# Designing a minibinder against a terminase small subunit

The target was the terminase small subunit from Rhodovirinae.

Target sequence: MDLYNASLGEEEPETIELTHEQYEEAKAHFADIIAKGEAARRLAENDDFKLLIMQGYFVDEPSRMAELLSSGRLNDKVADDCTESIKAVGKFRNYMKNIVEQSNMAQDELKGLEEARDLAIKEAAGE

Starting binder sequence: MKKKKVSGTFDFSAKNPLLAYVIFFILFGKDPDFFSEESRREMAELEERLAKRPVRLRFVLEEEEE

Modelled complex:
């Protein structure tokens, strides 16, 4: 029976071989993700971004649209447009959230990659 | 300066969504194009493959001896 563990039935990991160049490219890719997280952090501290996006676009605008929808006075087309505008806010908010979450995860993965390199160097020297 | 080859491994969690993106980059040498049906199929197949078992990266690096 295939319960919720079906995709994890094997002990042996799948091995993916990296050249030296691919290892460095993986590290660079994680560094790029981290840089985007730092940029998001700087935006979160910017007063114009706080006013226009964090308060205006993420909070005030969907609140205004929810009030319009609840009025019962919108025709179907306008109500649909209003609903799609609220969804767009949610997607943008999730985009920003995901940048930060991915940055945190990339920091952990990059540290792991560097620790694995350091361990391999130690093991080679220990021969 | 003399160069020495050093090998090691690094294990990724199969359930990390960032892993699929990075593995895609490693395997294909490009970022996925989410507007391309081909890239979306490739990513979905990779995610299914990664869900089956953990992934280990094996790397061989050239290091200067000091």
């Amino acid at each position: 029976m295939d319960l919720y563990n079906a995709s994890l039935g094997e002990e042996e990991p799948e091995t993916i071989e990296l050249t030296h160049e691919q290892y460095e490219e993986a590290k660079a890719h994680f560094a790029d993700i981290i840089a985007k997280g730092e940029a998001a952090r700087r935006l979160a501290e910017n007063d114009d971004f706080k006013l226009l996006i964090m308060q205006g676009y993420f909070v005030d605008e969907p609140s205004r649209m929810a009030e319009l929808l609840s009025s019962g006075r919108l025709n179907d087309k306008v109500a649909d447009d209003c609903t799609e505008s609220i969804k767009a806010v949610g997607k943008f908010r999730n985009y920003m959230k995901n940048i930060v979450e991915q940055s945190n995860m990339a920091q952990d993965e990059l540290k792991g990659l560097e620790e694995a390199r350091d361990l391999a160097i130690k093991e080679a020297a220990g021969e | 300066m003399k160069k020495k080859k050093v090998s090691g491994t690094f294990d990724f969690s199969a359930k990390n969504p960032l892993l699929a993106y990075v593995i895609f980059f490693i395997l294909f040498g490009k970022d996925p194009d989410f507007f391309s049906e081909e890239s979306r199929r490739e990513m979905a197949e990779l995610e299914e493959r990664l869900a089956k078992r953990p992934v280990r990266l094996r790397f061989v690096l050239e290091e200067e001896e000091e």

All structures and effects on binding described here came from computational prediction, not laboratory measurement.

## The binder's strands

In the first round, G8V+E62D greatly improved predicted affinity over the starting design. G8, in the binder's first strand, had only grazed target A120, whereas valine lay against target A116, L119 and A120. The loop mutation E62D gave up a backbone hydrogen bond to target H20, and the binder settled differently. The added nonpolar contact plausibly drove the gain, although neither mutation was tested alone. This variant became the parent sequence.

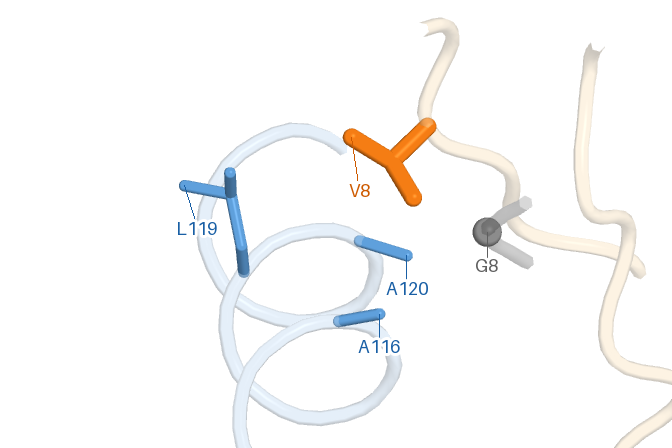
G8V beside target A116, L119 and A120, with the old side chain in gray, the new one in orange and target residues in blue. In every panel, a dashed line is a polar contact in that particular model; the text follows the consensus of the predictions, so the two can differ.

The R58Y+F59A variant was predicted to bind far less strongly than the parent sequence. In the binder's second strand, R58 had formed a salt bridge with target E17, while F59 had nestled among target L18, Y23, L113, A116, R117 and A120. With both the charge and the large ring removed, the binder could not be placed reliably, so the two losses could not be weighed separately.

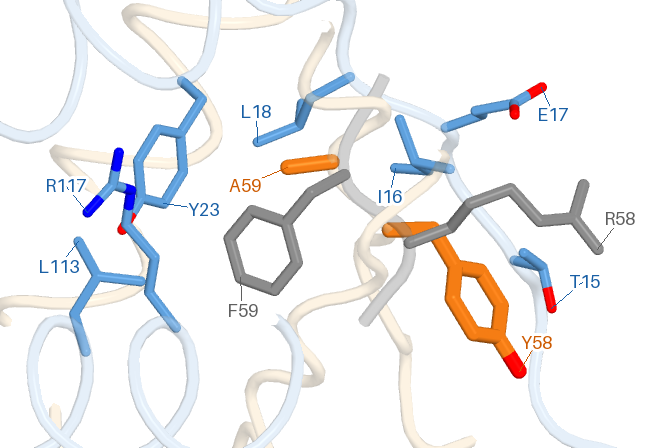
R58Y+F59A with target residues including E17, L18, Y23, L113 and R117.

## The first helix and surrounding loops

Prediction placed F25L+L61N far below the parent sequence. F25, in the binder's first helix, had covered target A26, H29 and F30, but leucine reached only H29. The loop mutation L61N removed light contacts with target R117 and I121. The binder also moved, drawing its V8 away from target L119 and A120.

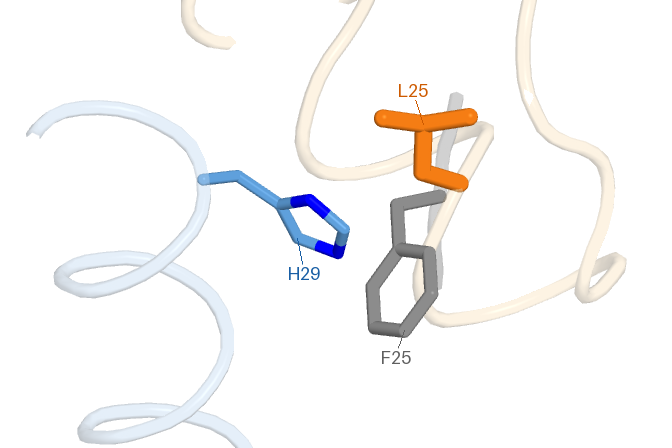
F25L near target H29, with the old binder overlaid on the new pose.

With I23V+E65Q, computed affinity declined sharply relative to the parent sequence. Helix residue I23 had rested on target I16, which the shorter valine scarcely reached. Binder position 65 made no lasting contact in either form. These small local changes did not readily explain so large a decline.

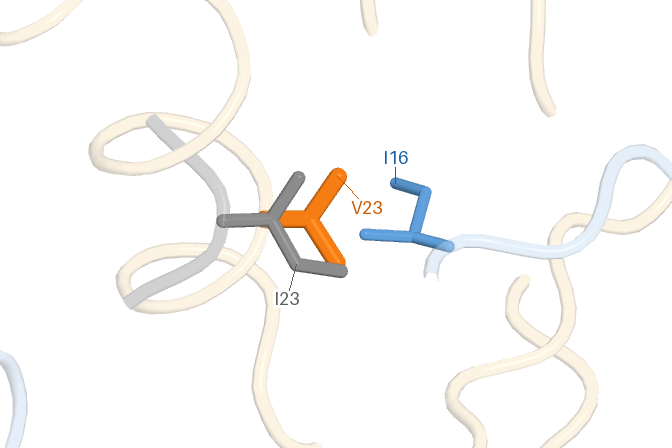
I23V beside target I16.

The V22L+F35Y+L57I variant was expected to bind much more weakly than the parent sequence. Helix residue V22 had touched target F30, E109 and L113, whereas leucine kept only F30, suggesting a poorer fit for the longer side chain. F35Y loosened a loop's contact with target N94, K97 and N98, and strand residue 57 switched from target I16 to L18.

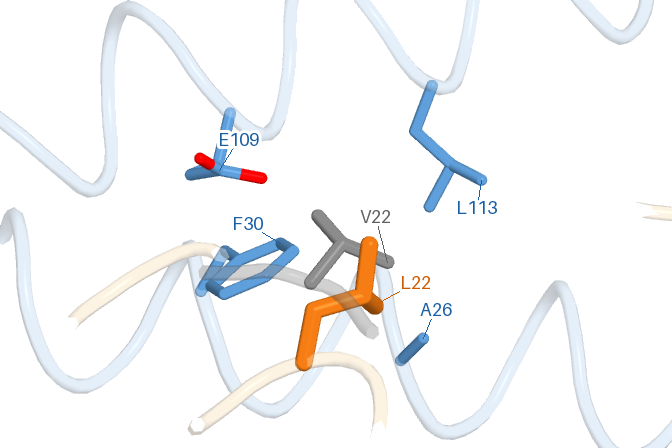
V22L among target A26, F30, E109 and L113.

Modelling ranked A20I+R49K below the parent sequence. Binder position 20 gained a backbone hydrogen bond to target E109, but in the second helix, lysine failed to keep R49's salt bridge with target E14. Although both residues are positive, arginine's longer reach and broader charged group may have suited that glutamate better.

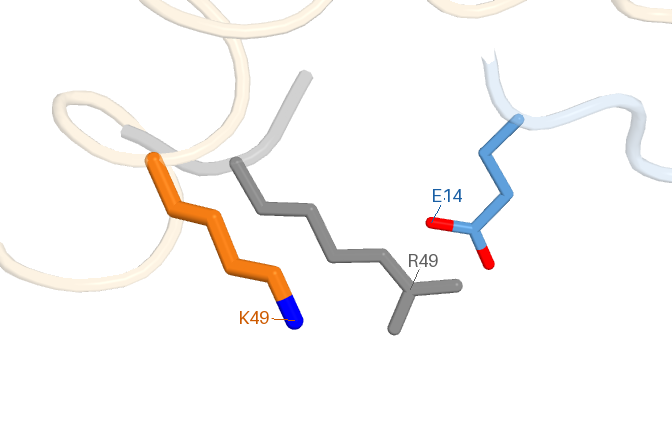
R49K near target E14.

In silico, the affinity of D31Y+D62L fell relative to the parent sequence. Loop residue D31 had hydrogen-bonded to target H29, and tyrosine kept the contact without the bond. Leucine at binder position 62 lost a faint contact with target H20. The missing hydrogen bond was one possible cause.

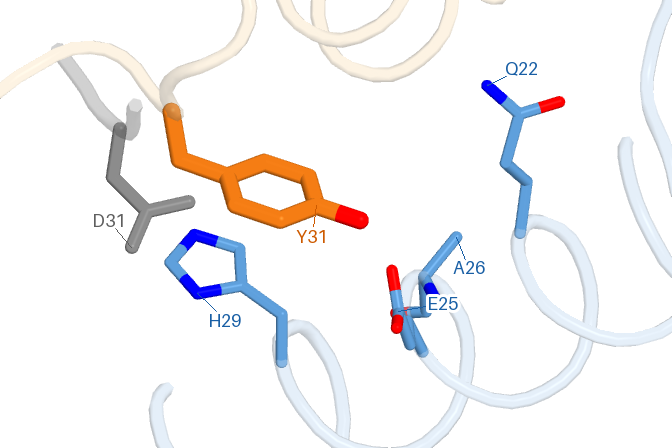
D31Y near target Q22, E25, A26 and H29, with the old binder overlaid on the new pose.

The V6W+L19Y variant was predicted to bind far less tightly than the parent sequence. Strand residue V6 had sat against target A120, I121 and A124, but tryptophan merely skimmed A124 and E127. Helix residue L19 had met target G112 and L113, while tyrosine only brushed E109. Both rings were probably too bulky to lie close against this target helix.

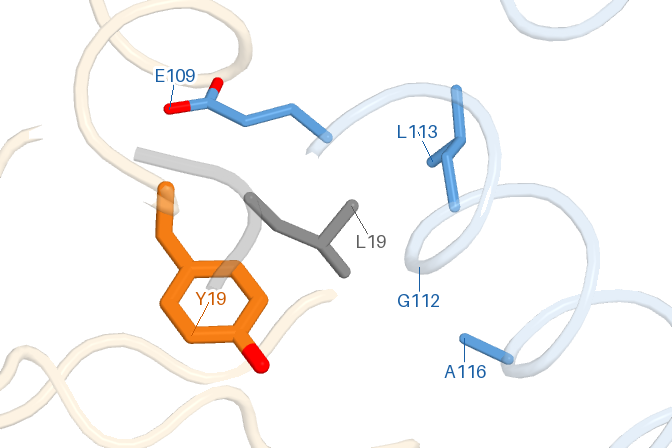
L19Y near target E109, G112, L113 and A116.

Prediction put L18A+I26V+F35Y above the parent sequence. In the binder's helix, L18 had touched target G112, whereas alanine lay against target D108 and E109. Valine at position 26 preserved the contact with target L18. F35Y again weakened the loop's contacts, and had also appeared in a much poorer variant. The smaller helix residues may have seated better, but none was tested alone. All three mutations entered the parent sequence.

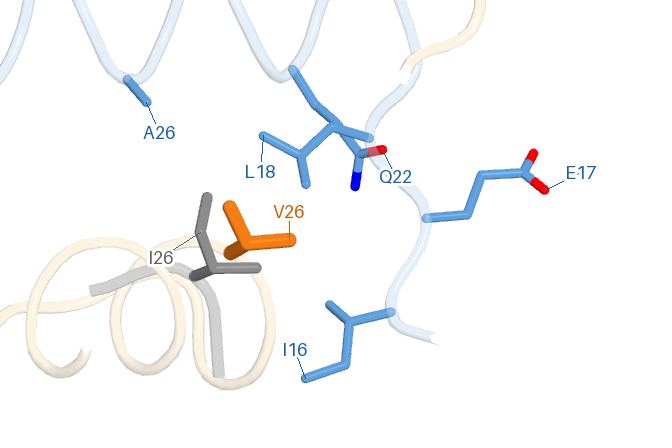
I26V among target I16, E17, L18, Q22 and A26.

## The strands and adjoining loops

Computed affinity for V6L+K30P dropped far below that of the parent sequence. Leucine at binder position 6 retained target A120 and I121 but lost A124. Binder position 30 made no stable contact before or after, yet neighboring D31 lost its hydrogen bond to target H29, perhaps because proline constrained the loop.

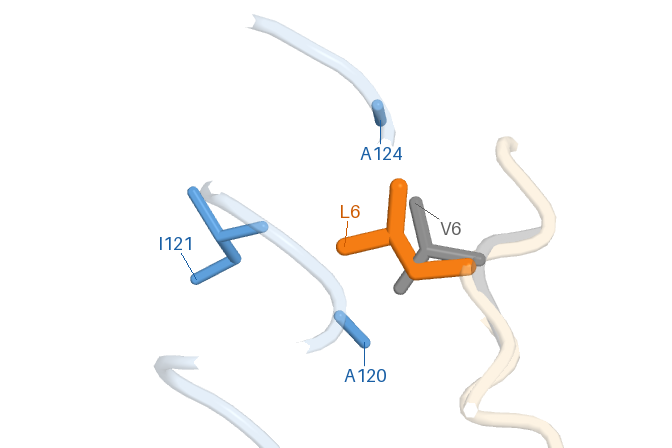
V6L beside target A120, I121 and A124.

The P54L+R56L variant was modelled as binding much less strongly than the parent sequence. Both positions kept their backbone hydrogen bonds to the target strand. However, R56 had also touched target P13 and T15 and hydrogen-bonded to T15, and leucine did neither. Binder L57 also lost target I16. Backbone pairing alone was apparently insufficient.

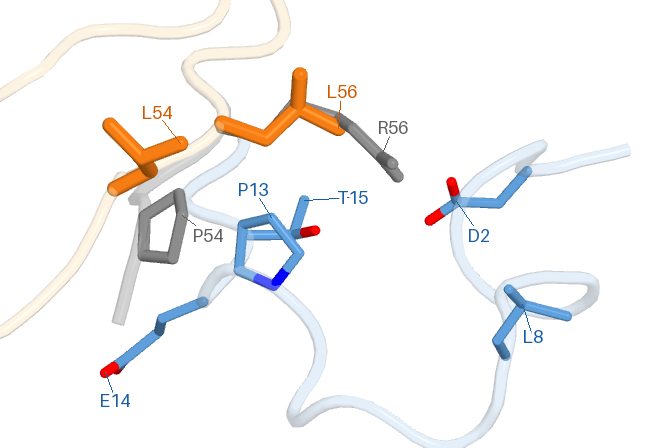
P54L+R56L with target residues including P13, E14 and T15.

## The face of the first helix

Modelling placed V8H+A18L well below the parent sequence. Histidine at binder position 8 kept target A116 and L119 but lost A120. Leucine, restored at position 18, left target D108 for F30, I33, M105 and A106 as the binder repositioned. Its broader contact did not offset what was lost, and polar histidine may have suited the nonpolar patch poorly.

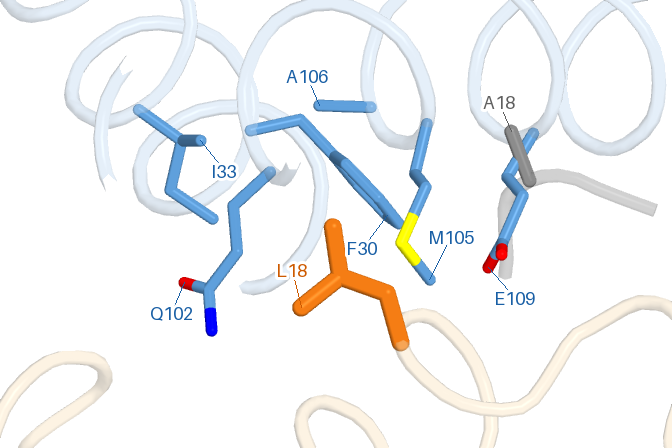
A18L near target F30, I33, M105, A106 and E109, with the old binder overlaid on the new pose.

With L19A+F25V+P54W, predicted affinity declined steeply relative to the parent sequence. Alanine at binder position 19 traded target G112 and L113 for E109, and valine at 25 retained only target H29. Tryptophan at 54 lost the backbone hydrogen bond to target E14, and the binder shifted. As with F25L, a smaller side chain did not cover the surface that phenylalanine had spanned.

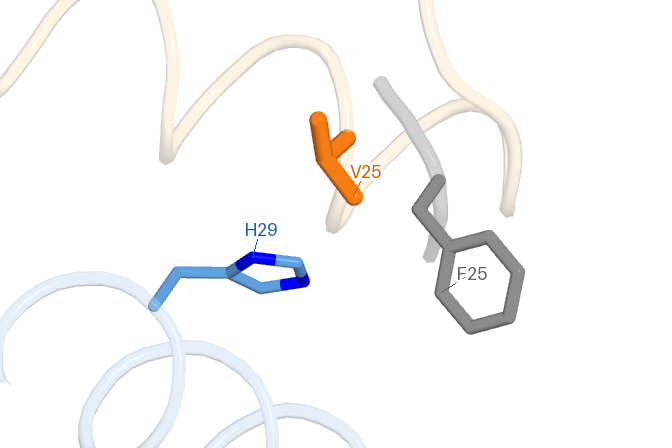
F25V near target H29, with the old binder overlaid on the new pose.

The Y21R+L27E variant was predicted to bind more strongly than the parent sequence. Helix residue Y21 had touched target F30, M105 and E109. Arginine gave up F30 but kept the others and formed a salt bridge with E109. Binder L27 had made no lasting contact, and glutamate there brought a negative charge near target E14, normally an unfavorable pairing. The salt bridge was therefore the likelier source of the gain. Both mutations were carried into the parent sequence.

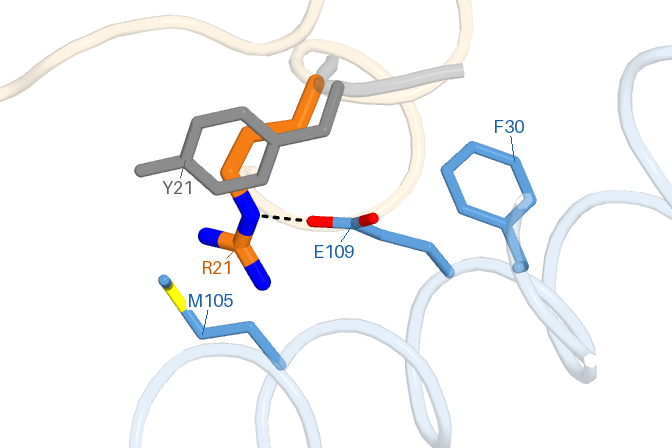
Y21R beside target F30, M105 and E109.

## The first strand and the target's last helix

Prediction ranked V6L+F12K far below the parent sequence. Leucine at binder position 6 again missed target A124, while loop position 12 had no persistent target contact as either residue. The repeated result cast suspicion on V6L, although it had a partner mutation each time.

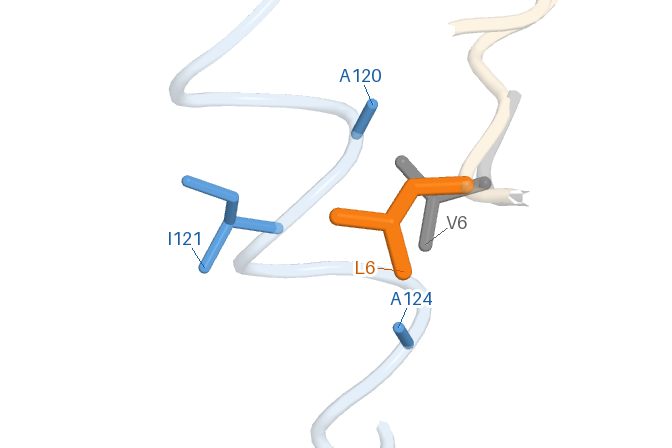
V6L against target A120, I121 and A124.

In silico, V6M+S7K showed a large decline in affinity from the parent sequence. Methionine at binder position 6 touched only target A120. S7 had brushed target A120 and E123, and lysine brushed only E123, forming no salt bridge. Binder K5 also lost its salt bridge with target E17. Like the other replacements of V6, methionine covered less of the patch despite being larger.

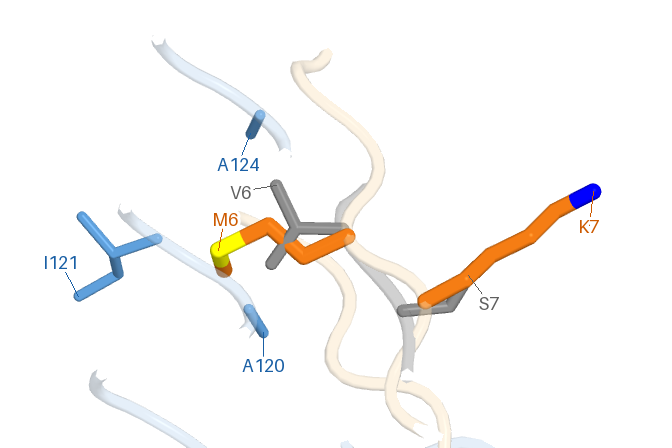
V6M+S7K near target A120, I121 and A124.

## The resulting complex

The best design was the parent sequence established by Y21R+L27E, carrying G8V+L18A+Y21R+I26V+L27E+F35Y+E62D in all. It was predicted to bind far better than the starting design, and its interface was modelled with confidence.

Final binder sequence: MKKKKVSVTFDFSAKNPALARVIFFVEFGKDPDFYSEESRREMAELEERLAKRPVRLRFVLDEEEE

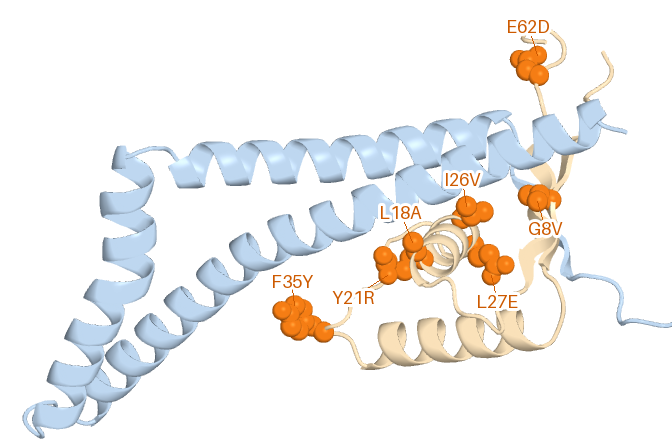
The final complex, with the target in pale blue, the binder in pale orange and side chains that differ from the start as orange spheres.

## What the target wants from a binder

Because mutations were always combined, each positional preference remained an inference. Against target A116, L119, A120, I121 and A124, the predictions favored compact, β-branched valines at binder positions 6 and 8. Every variant with a larger residue at either position fared much worse.

Along the target strand around E14 to L18, they favored backbone pairing supported by side chains: binder R49 near target E14, R56 at T15 and R58 at E17. Binder F59 supplied a large aromatic ring between that strand and the target helices.

On the binder's first helix, the predictions favored a small residue at 18, leucine at 19, valine at 22, isoleucine at 23 and phenylalanine at 25, the last spanning target A26, H29 and F30. They also favored arginine at 21 to pair with target E109, and loop residue D31 to hydrogen-bond with target H29.

The changes to avoid, according to these predictions, were adding bulk where small side chains already fitted, trimming the phenylalanines at binder positions 25 and 59, and replacing the arginines that faced the target's acidic strand.